# Reshaping a nanobody against a VapC family toxin

The target is a VapC family toxin from a type II toxin-antitoxin system of PVC group bacteria. The site is a largely helical surface, mixing hydrophobic side chains with polar and charged ones.

Target sequence: MILIDSTKYITWMRQGRNPVALLVPSLTTGELLTCGIVRIEVLRGVIKPKAKAELTRFFDIIPEIPLTSVLLREAAELAWTLDRQGQVLPLSDLIIATCAKRAGATVITEDLHFRQIPGLKLRADL

Starting nanobody: QVQLAESGGGLVQPGGSLRLSCSASGGTGTVIAMGWYRQAPGKQRELVASILIFMPEYTNYADSVKGRFTISRDNVEKRVYLEMNNLKPEDTAVYYCNAGYTIGQYWGQGTQVTVSS

Here is the predicted structure of the unmutated complex.
């Protein structure tokens, strides 16, 4: 199982690559997950309406890890612990990481903040 | 639960053509993708082709079949076709229909494709 961080989507689009096409193999094999934070961060940055519509359709079919009260409590505990260690991470990274840990998923990302989260599986590429 | 009905296999000479069909019925959840995998004797099962049901403009092919095989979805959801052209002996395998749902992967019983003189 893999969870693609917002930074990978943004990097692919900036390179002129289509994230939907790149991720179809992972979706087809049942390996791809997402969460609501990634959906929001990616879609808010898409300027062209046709690209936004395509990505909206794509996010609507990716299995999504729900942002439950229990999950958010776990993210709050993670944030508190890291803050006491001097490691203040963005809220979005904390939630994405908590989603990935609950699902046993590897986070695909270029964001180095994720390296500070204990027990998180990370990979730079597909 | 989920039933996959496959058809279209058989024996064909090199350079020939076959069309595989698969339909999915039953089960809970949403069908995300459908396609075919194949397994030759002594080899691991490999992806041949897949298509997203709700975004059928998106297809995926093994490099070994690109330009020869075409996957498509008809207007009836949960039915897909594999057009196999210019068949080669190395295409000989059991072809398994696959359907990926939100909550699992499902497989057909397989259909034999044999390409030989």
């Amino acid at each position: 199982m893999i969870l693609i961080d917002s930074t990978k989507y943004i990097t692919w689009m900036r390179q002129g690559r289509n994230p939907v096409a790149l991720l179809v193999p992972s979706l087809t094999t049942g390996e791809l997950l997402t969460c609501g934070i990634v959906r929001i961060e990616v879609l808010r940055g898409v300027i062209k309406p046709k690209a936004k519509a395509e990505l909206t359709r794509f996010f609507d079919i990716i299995p999504e890890i729900p942002l439950t009260s229990v999950l958010l409590r776990e993210a709050a505990e993670l944030a508190w612990t890291l803050d006491r260690q001097g490691q203040v991470l963005p809220l979005s990274d904390l939630i994405i990481a908590t989603c990935a840990k609950r699902a046993g998923a590897t986070v695909i990302t270029e964001d180095l903040h994720f390296r500070q989260i204990p027990g998180l599986k990370l990979r730079a590429d597909l | 639960q989920v039933q996959l009905a496959e058809s279209g296999g058989g024996l064909v000479q090199p350079g020939g053509s076959l069309r595989l069909s698969c339909s999915a019925s039953g089960g809970t959840g949403t069908v995300i993708a459908m396609g075919w995998y194949r397994q030759a004797p002594g080899k691991q099962r490999e992806l041949v082709a897949s298509i997203l049901i709700f975004m059928p403009e998106y297809t995926n092919y093994a490099d070994s079949v690109k330009g020869r095989f075409t996957i498509s979805r008809d207007n009836v959801e949960k039915r897909v076709y594999l057009e196999m052209n210019n068949l080669k002996p190395e295409d000989t395998a059991v072809y398994y229909c696959n359907a990926g749902y939100t909550i699992g992967q499902y497989w057909g019983q397989g259909t034999q494709v044999t390409v030989s003189s």

Every structure and every effect on binding described here is computed, not measured.

At the start, the nanobody's CDR1 sets Ile32 and Ala33 against target Leu27, Thr28 and Pro63. Its CDR2 spans target residues from Asn18 to Thr28, along with Glu54, Arg57 and Phe58, while its CDR3 reaches Thr28. Each trial makes substitutions in the baseline, the best nanobody so far, and is compared with it.

## Trial 1: Ser50 to Trp, Tyr58 to Asn

With tryptophan in place of Ser50 and asparagine in place of Tyr58, recognition is predicted to deteriorate sharply. In the baseline, Ser50 rests on target Thr28, while Tyr58 covers target Val20, Ala21 and Val24 and hydrogen-bonds to Asn18 and Glu54. The variant cannot be placed reliably, and either the added bulk or the lost ring could be responsible.

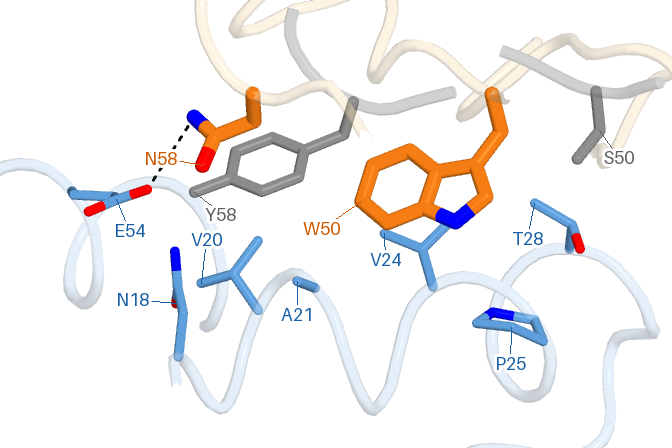
Trp50 and Asn58 near target Val20, Thr28 and Glu54, with old side chains gray, new ones orange and target residues blue. Throughout, dashed lines are the polar contacts of just the one model drawn; the text goes by what most predictions agree on, which may be fewer bonds.

## Trial 2: Tyr58 to Lys

Lysine in place of Tyr58: a far worse predicted binder. No dependable binding arrangement emerges. Lysine could in principle pair with target Glu54, but a flexible, charged chain is probably a poor replacement for a broad ring lying over the target's valines.

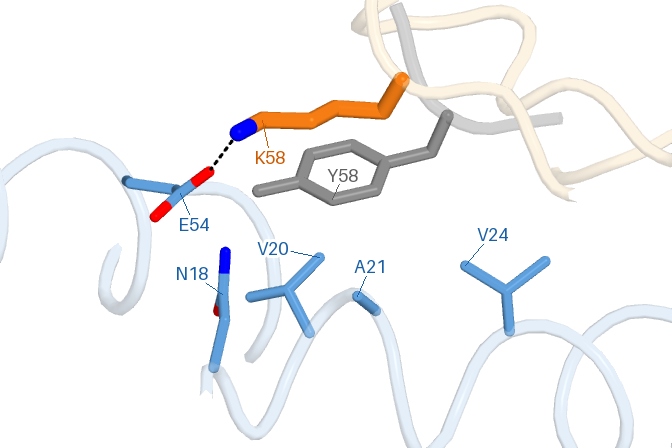
Lysine in place of Tyr58, near target Asn18, Val20, Val24 and Glu54.

## Trial 3: Met55 to Leu

In the variant with leucine in place of Met55, the modelled interaction is greatly weakened. Methionine lies against target Arg57 and Phe58, whereas leucine leaves the nanobody's position uncertain. Both are hydrophobic, so the difference may lie in methionine's longer, unbranched shape.

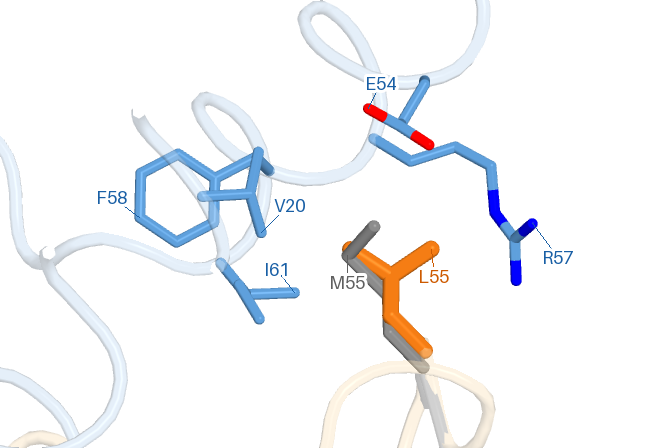
Leucine in place of Met55, near target Arg57, Phe58 and Ile61.

## Trial 4: Ile32 to Met, Met55 to Gln

With methionine in place of Ile32 and glutamine in place of Met55, the computed interface is worse than the baseline's. Ile32 normally meets target Leu27 and Pro63, so two packing residues change at once. The variant has no trustworthy placement, and the two effects cannot be separated.

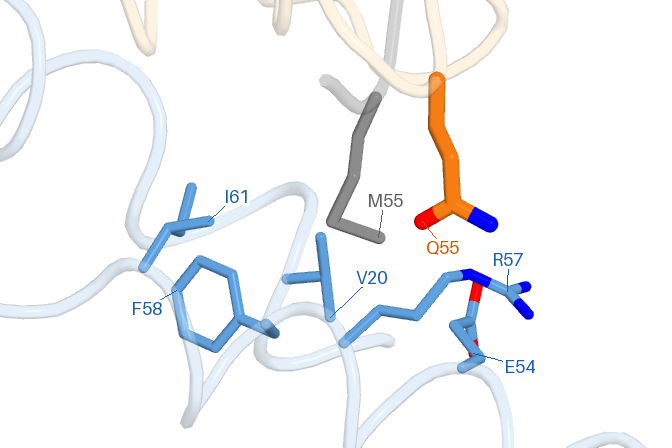
Glutamine in place of Met55, near target Arg57, Phe58 and Ile61.

## Trial 5: Phe54 to Arg, Ile103 to Leu

Here arginine in place of Phe54 and leucine in place of Ile103 raise predicted binding. Nanobody position 54 keeps its backbone hydrogen bond to target Arg57 and now also leans on Ile61, plausibly through arginine's long hydrocarbon stem. Neither residue at 103 contacts the target consistently, though that does not rule out a contribution. Both substitutions enter the baseline.

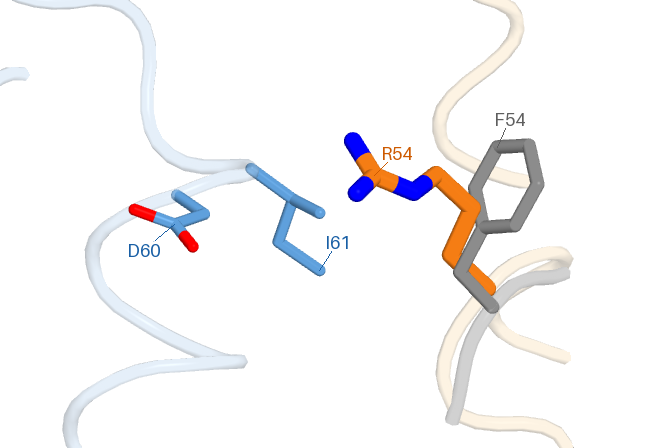
Arginine in place of Phe54, near target Asp60 and Ile61.

## Trial 6: Ala33 to Thr, Ser50 to Asp

Put threonine in place of Ala33 and aspartate in place of Ser50, and recognition is expected to deteriorate severely. The contacts do not explain this: position 33 still rests on target Thr28, and position 50 still grazes it. A partly buried charge is one possible cost.

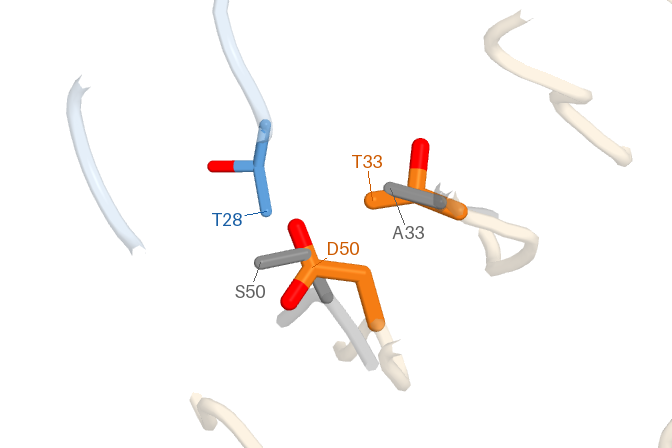
The Thr33 and Asp50 substitutions beside target Thr28.

## Trial 7: Gln105 to His

Histidine in place of Gln105: a better predicted binder. In CDR3, glutamine hydrogen-bonds to the backbone of target Thr28. Histidine bonds to the backbone of Thr29 instead and also lies against that residue, a double role that suits a flat, polar ring.

Elsewhere, framework Tyr37 gains a hydrogen bond to target Thr28, framework Leu47 meets target Pro25, and nanobody Glu57 no longer sits near the like charge of target Glu54. These shifts may outweigh Tyr58's lost bond to target Asn18. His105 joins the baseline.

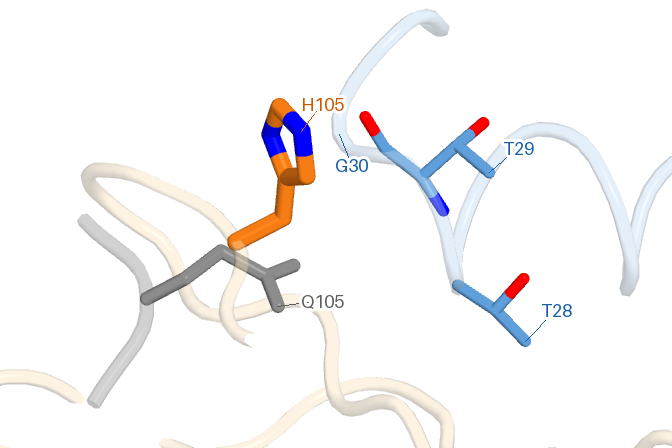
Histidine in place of Gln105, near target Thr28, Thr29 and Gly30.

## Trial 8: Ala33 to Ser, Glu57 to Gly

With serine in place of Ala33 and glycine in place of Glu57, the modelled interaction is much weaker. Alanine nestles against target Leu27 and Thr28, but the more polar serine only brushes Thr28. Glycine gives up a salt bridge to target Arg57, and the nanobody's Tyr37 and Leu47 contacts disappear. Either substitution could be at fault.

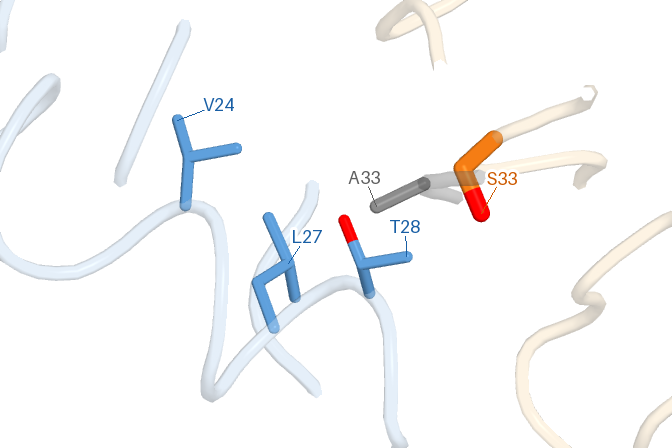
Serine in place of Ala33, near target Val24, Leu27 and Thr28.

## Trial 9: Leu52 to Gln, Gly100 to Arg

The predicted interface with glutamine in place of Leu52 and arginine in place of Gly100 falls far below the baseline's. Leu52 sits among target Val24, Leu27, Phe58 and Ile61, an oily setting unlikely to suit an amide. Gly100 makes a backbone-to-backbone hydrogen bond with target Thr28, a close approach that arginine might obstruct. No convincing complex emerges to distinguish these explanations.

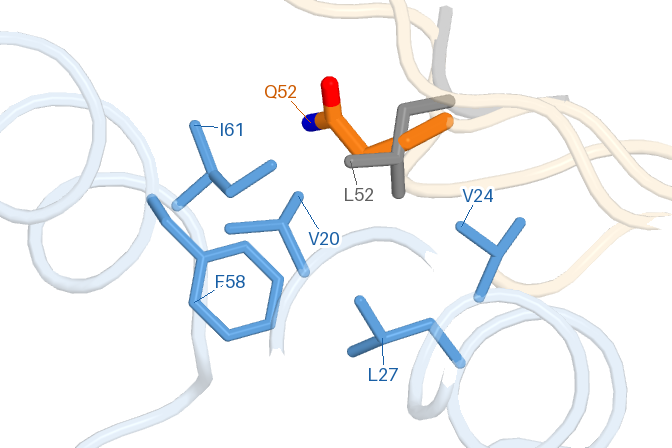
Glutamine in place of Leu52, overlaid on the earlier pose near target Val24, Leu27, Phe58 and Ile61.

## Trial 10: Met55 to Asp, Tyr58 to Asn

Here aspartate in place of Met55 and asparagine in place of Tyr58 lower predicted binding steeply. The original pair covers target Val20, Glu54, Arg57 and Phe58. The variant's placement is unresolved, but short polar residues probably cover less of this surface, and aspartate may repel target Glu54.

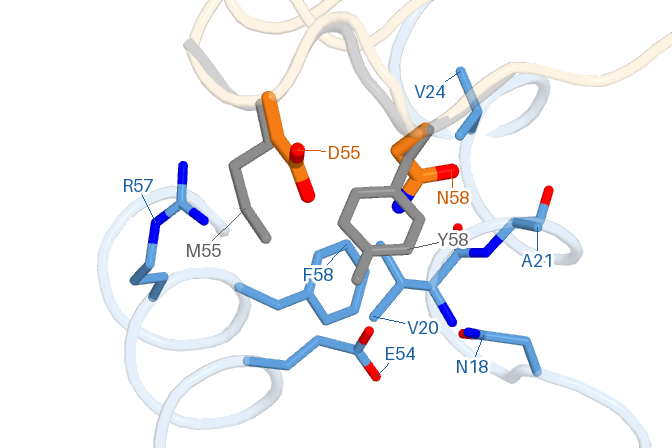
Asp55 and Asn58, overlaid on the earlier pose near target Val20, Glu54, Arg57 and Phe58.

## Trial 11: Ile32 to Val

With valine in place of Ile32, recognition is predicted to deteriorate. One carbon smaller, valine keeps target Leu27 but trades Pro63 for Ile61. Nanobody Ser50 gains a hydrogen bond to the target, while Tyr37, Asn60 and Asn98 each lose one, suggesting that Ile32 helps seat the whole binder.

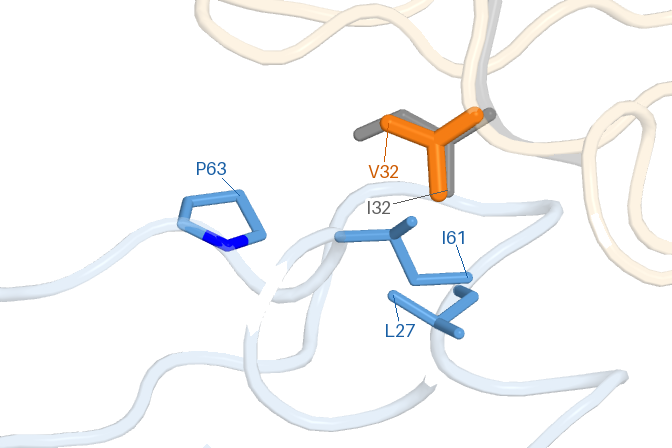
Valine in place of Ile32, near target Leu27, Ile61 and Pro63.

## Trial 12: Tyr58 to Met, Ala99 to Ser

Methionine in place of Tyr58 and serine in place of Ala99: a far worse predicted binder. Methionine preserves packing with target Val20 and Glu54 but lacks a hydroxyl to bond with the glutamate. Position 99 loses a faint contact with target Thr28. The missing hydrogen bond is a plausible cause, though this pair does not isolate it.

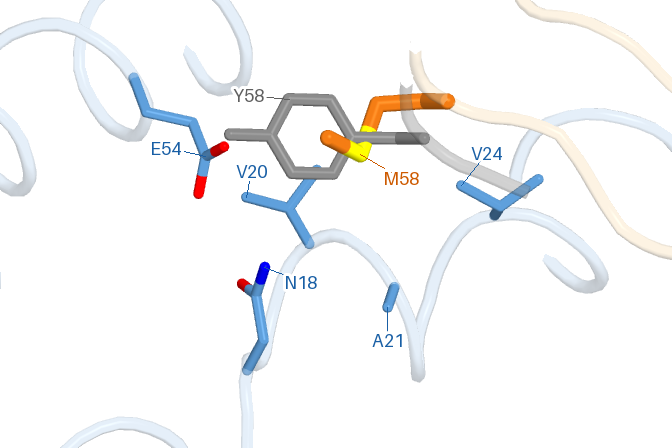
Methionine in place of Tyr58, near target Val20 and Glu54.

## Trial 13: Ile32 to Trp

In the variant with tryptophan in place of Ile32, the computed interaction is severely weakened. Isoleucine fits against target Leu27 and Pro63, while tryptophan yields no reliable arrangement. Together with the valine result, this suggests a space suited to a medium-sized side chain.

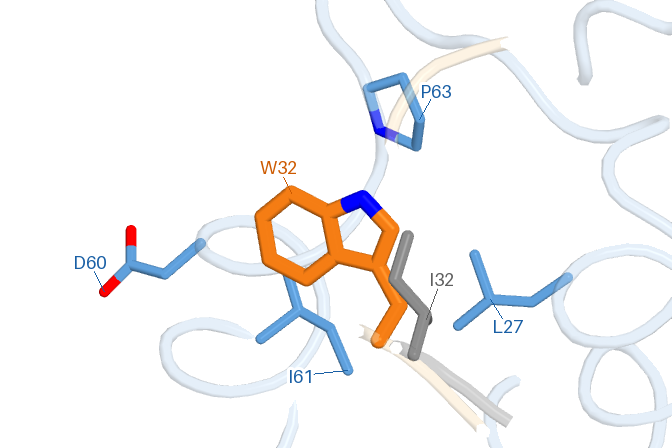
Tryptophan in place of Ile32, near target Leu27, Ile61 and Pro63.

## Trial 14: Ser50 to Thr, Gly100 to Glu

With threonine in place of Ser50 and glutamate in place of Gly100, the modelled interface is poorer than the baseline's. Threonine meets target Thr28 more fully than serine does. Glutamate reaches target Gly30, but glycine's backbone bond to Thr28 is gone, as is nanobody Tyr37's bond. The new packing apparently fails to repay those losses.

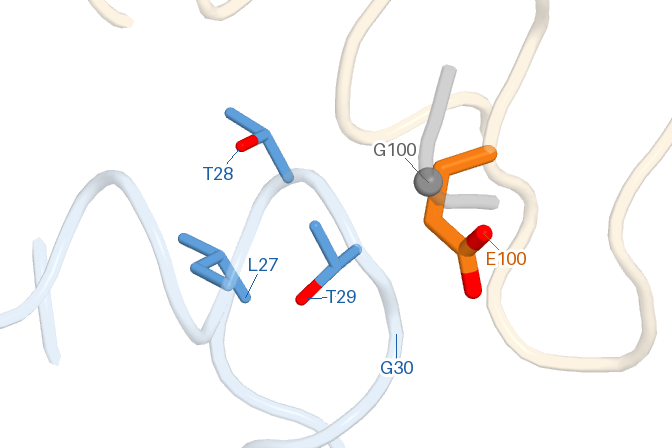
Glutamate in place of Gly100, near target Thr28, Thr29 and Gly30.

## Trial 15: Leu52 to Thr, His105 to Asn

Here threonine in place of Leu52 and asparagine in place of His105 greatly lower expected binding. One puts a shorter, more polar side chain at the patch around target Val24 and Leu27, and the other removes the ring from target Thr29. The resulting complex is too uncertain to show which matters more.

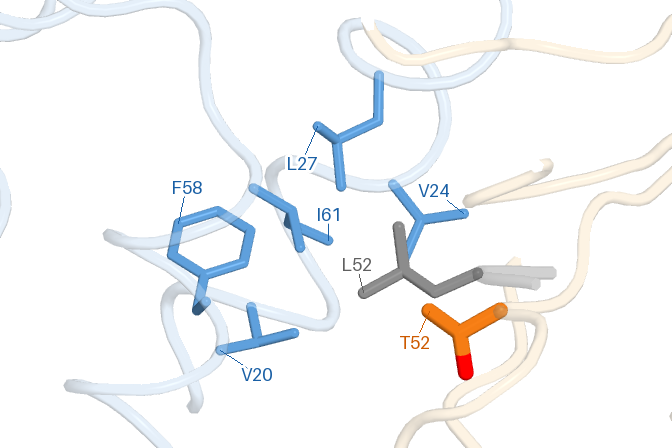
Threonine in place of Leu52, near target Val24, Leu27, Phe58 and Ile61.

## Trial 16: Gly35 to Ala, His105 to Ala

Put alanine in place of both Gly35 and His105, and recognition is expected to deteriorate. Position 35 skims target Thr28 either way. Ala105 can neither hydrogen-bond through its side chain nor cover target Thr29 as histidine does, making it the likelier, though unproven, cause.

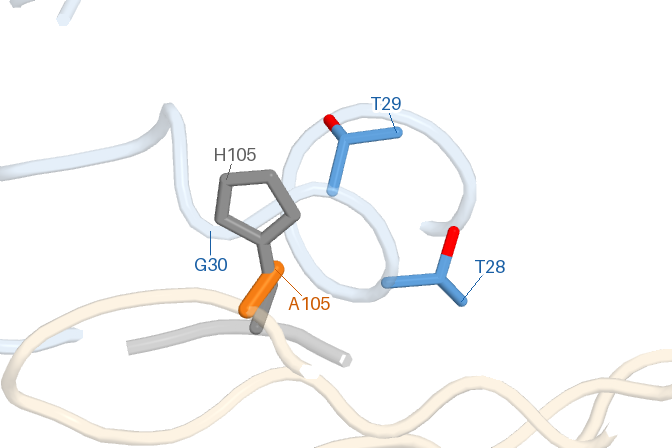
Alanine in place of His105, near target Thr28, Thr29 and Gly30.

## Trial 17: Ser50 to Trp

Tryptophan in place of Ser50: a worse predicted binder. The large ring turns serine's glancing contacts with target Val24 and Thr28 into full packing. However, nanobody Ala33, Tyr37 and Leu47 lose their respective contacts with target Leu27, Thr28 and Pro25, as though the bulk pushes them away.

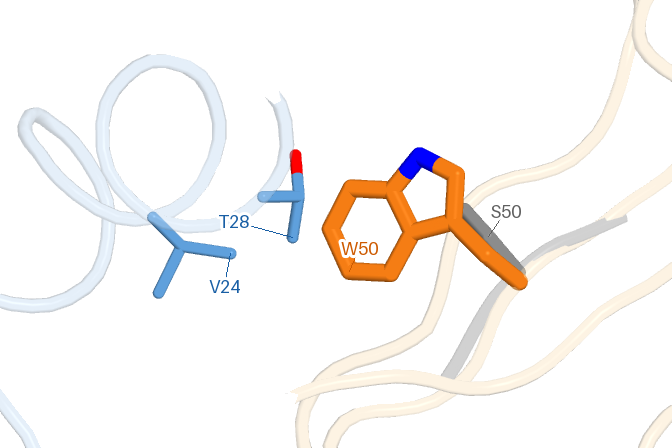
Tryptophan in place of Ser50 near target Val24 and Thr28, with the old binder overlaid on the new pose.

## Trial 18: Glu57 to Gly, Thr102 to Gly

With glycine in place of both Glu57 and Thr102, the modelled interaction is strengthened. The salt bridge to target Arg57 goes, and position 102, which grazed target Pro63, now grazes Gly30 too. Its neighbour Leu103 settles onto target Met1 and Leu33, perhaps because glycine lets CDR3 bend more freely, and nanobody Met55 reaches target Ile61.

Gly57 also appears in trial 8, so the decline there may owe more to Ser33. Neither glycine is tested alone, and both are kept.

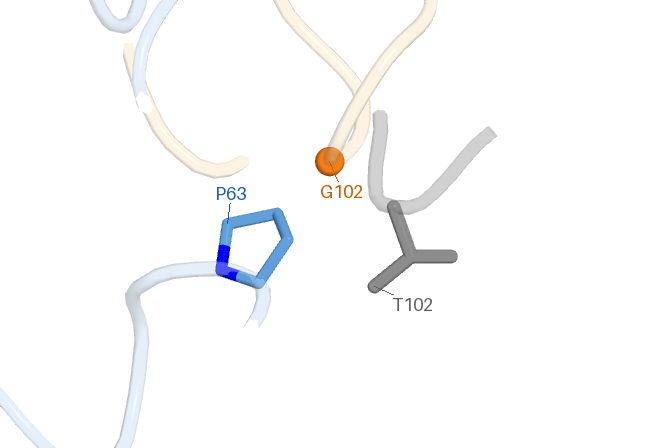
Glycine in place of Thr102, near target Pro63.

## The final design

The best design carries Arg54, Gly57, Gly102, Leu103 and His105. Its interface is confidently modelled, and its predicted binding is far better than the starting nanobody's.

Final sequence: QVQLAESGGGLVQPGGSLRLSCSASGGTGTVIAMGWYRQAPGKQRELVASILIRMPGYTNYADSVKGRFTISRDNVEKRVYLEMNNLKPEDTAVYYCNAGYGLGHYWGQGTQVTVSS

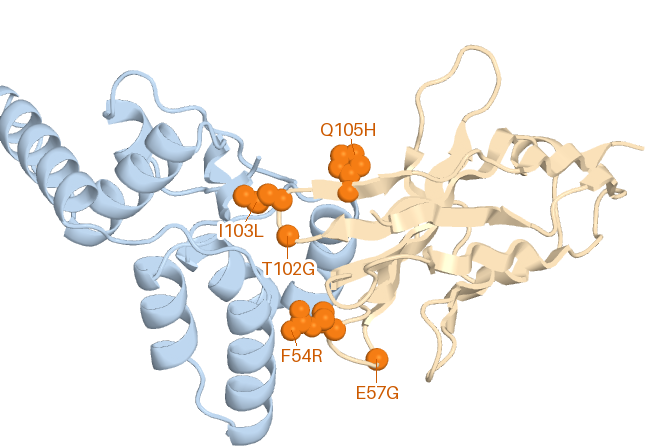
The final complex, with the target pale blue, the nanobody pale orange and side chains that differ from the start as orange spheres.

## What this target wants

The predictions favor closely fitted hydrophobic side chains over target Val24, Leu27, Phe58 and Ile61: in the nanobody, isoleucine at 32, a small alanine at 33, leucine at 52 and unbranched methionine at 55. At 58 they favor tyrosine, which both covers target Val20 and hydrogen-bonds to Glu54.

Target Thr28 and Thr29 form the polar anchor. Nanobody Tyr37, Asn98 and the Gly100 backbone bond to the first, and histidine at 105 suits the second. Framework Leu47 and Asn60 rest on target Pro25. At the edges, nanobody Arg54 meets target Ile61, and Leu103, beside a glycine, meets target Met1, Leu33 and Pro63, although their support comes only from paired substitutions.

The predictions argue against resizing nanobody Ile32, branching at 55, replacing Tyr58 or adding bulk at 50. Less directly, they discourage polar residues at 33 and 52 and long, charged ones at 100. The salt bridge to target Arg57 appears dispensable, while new packing that costs the Tyr37 hydrogen bond to target Thr28 looks like a poor trade.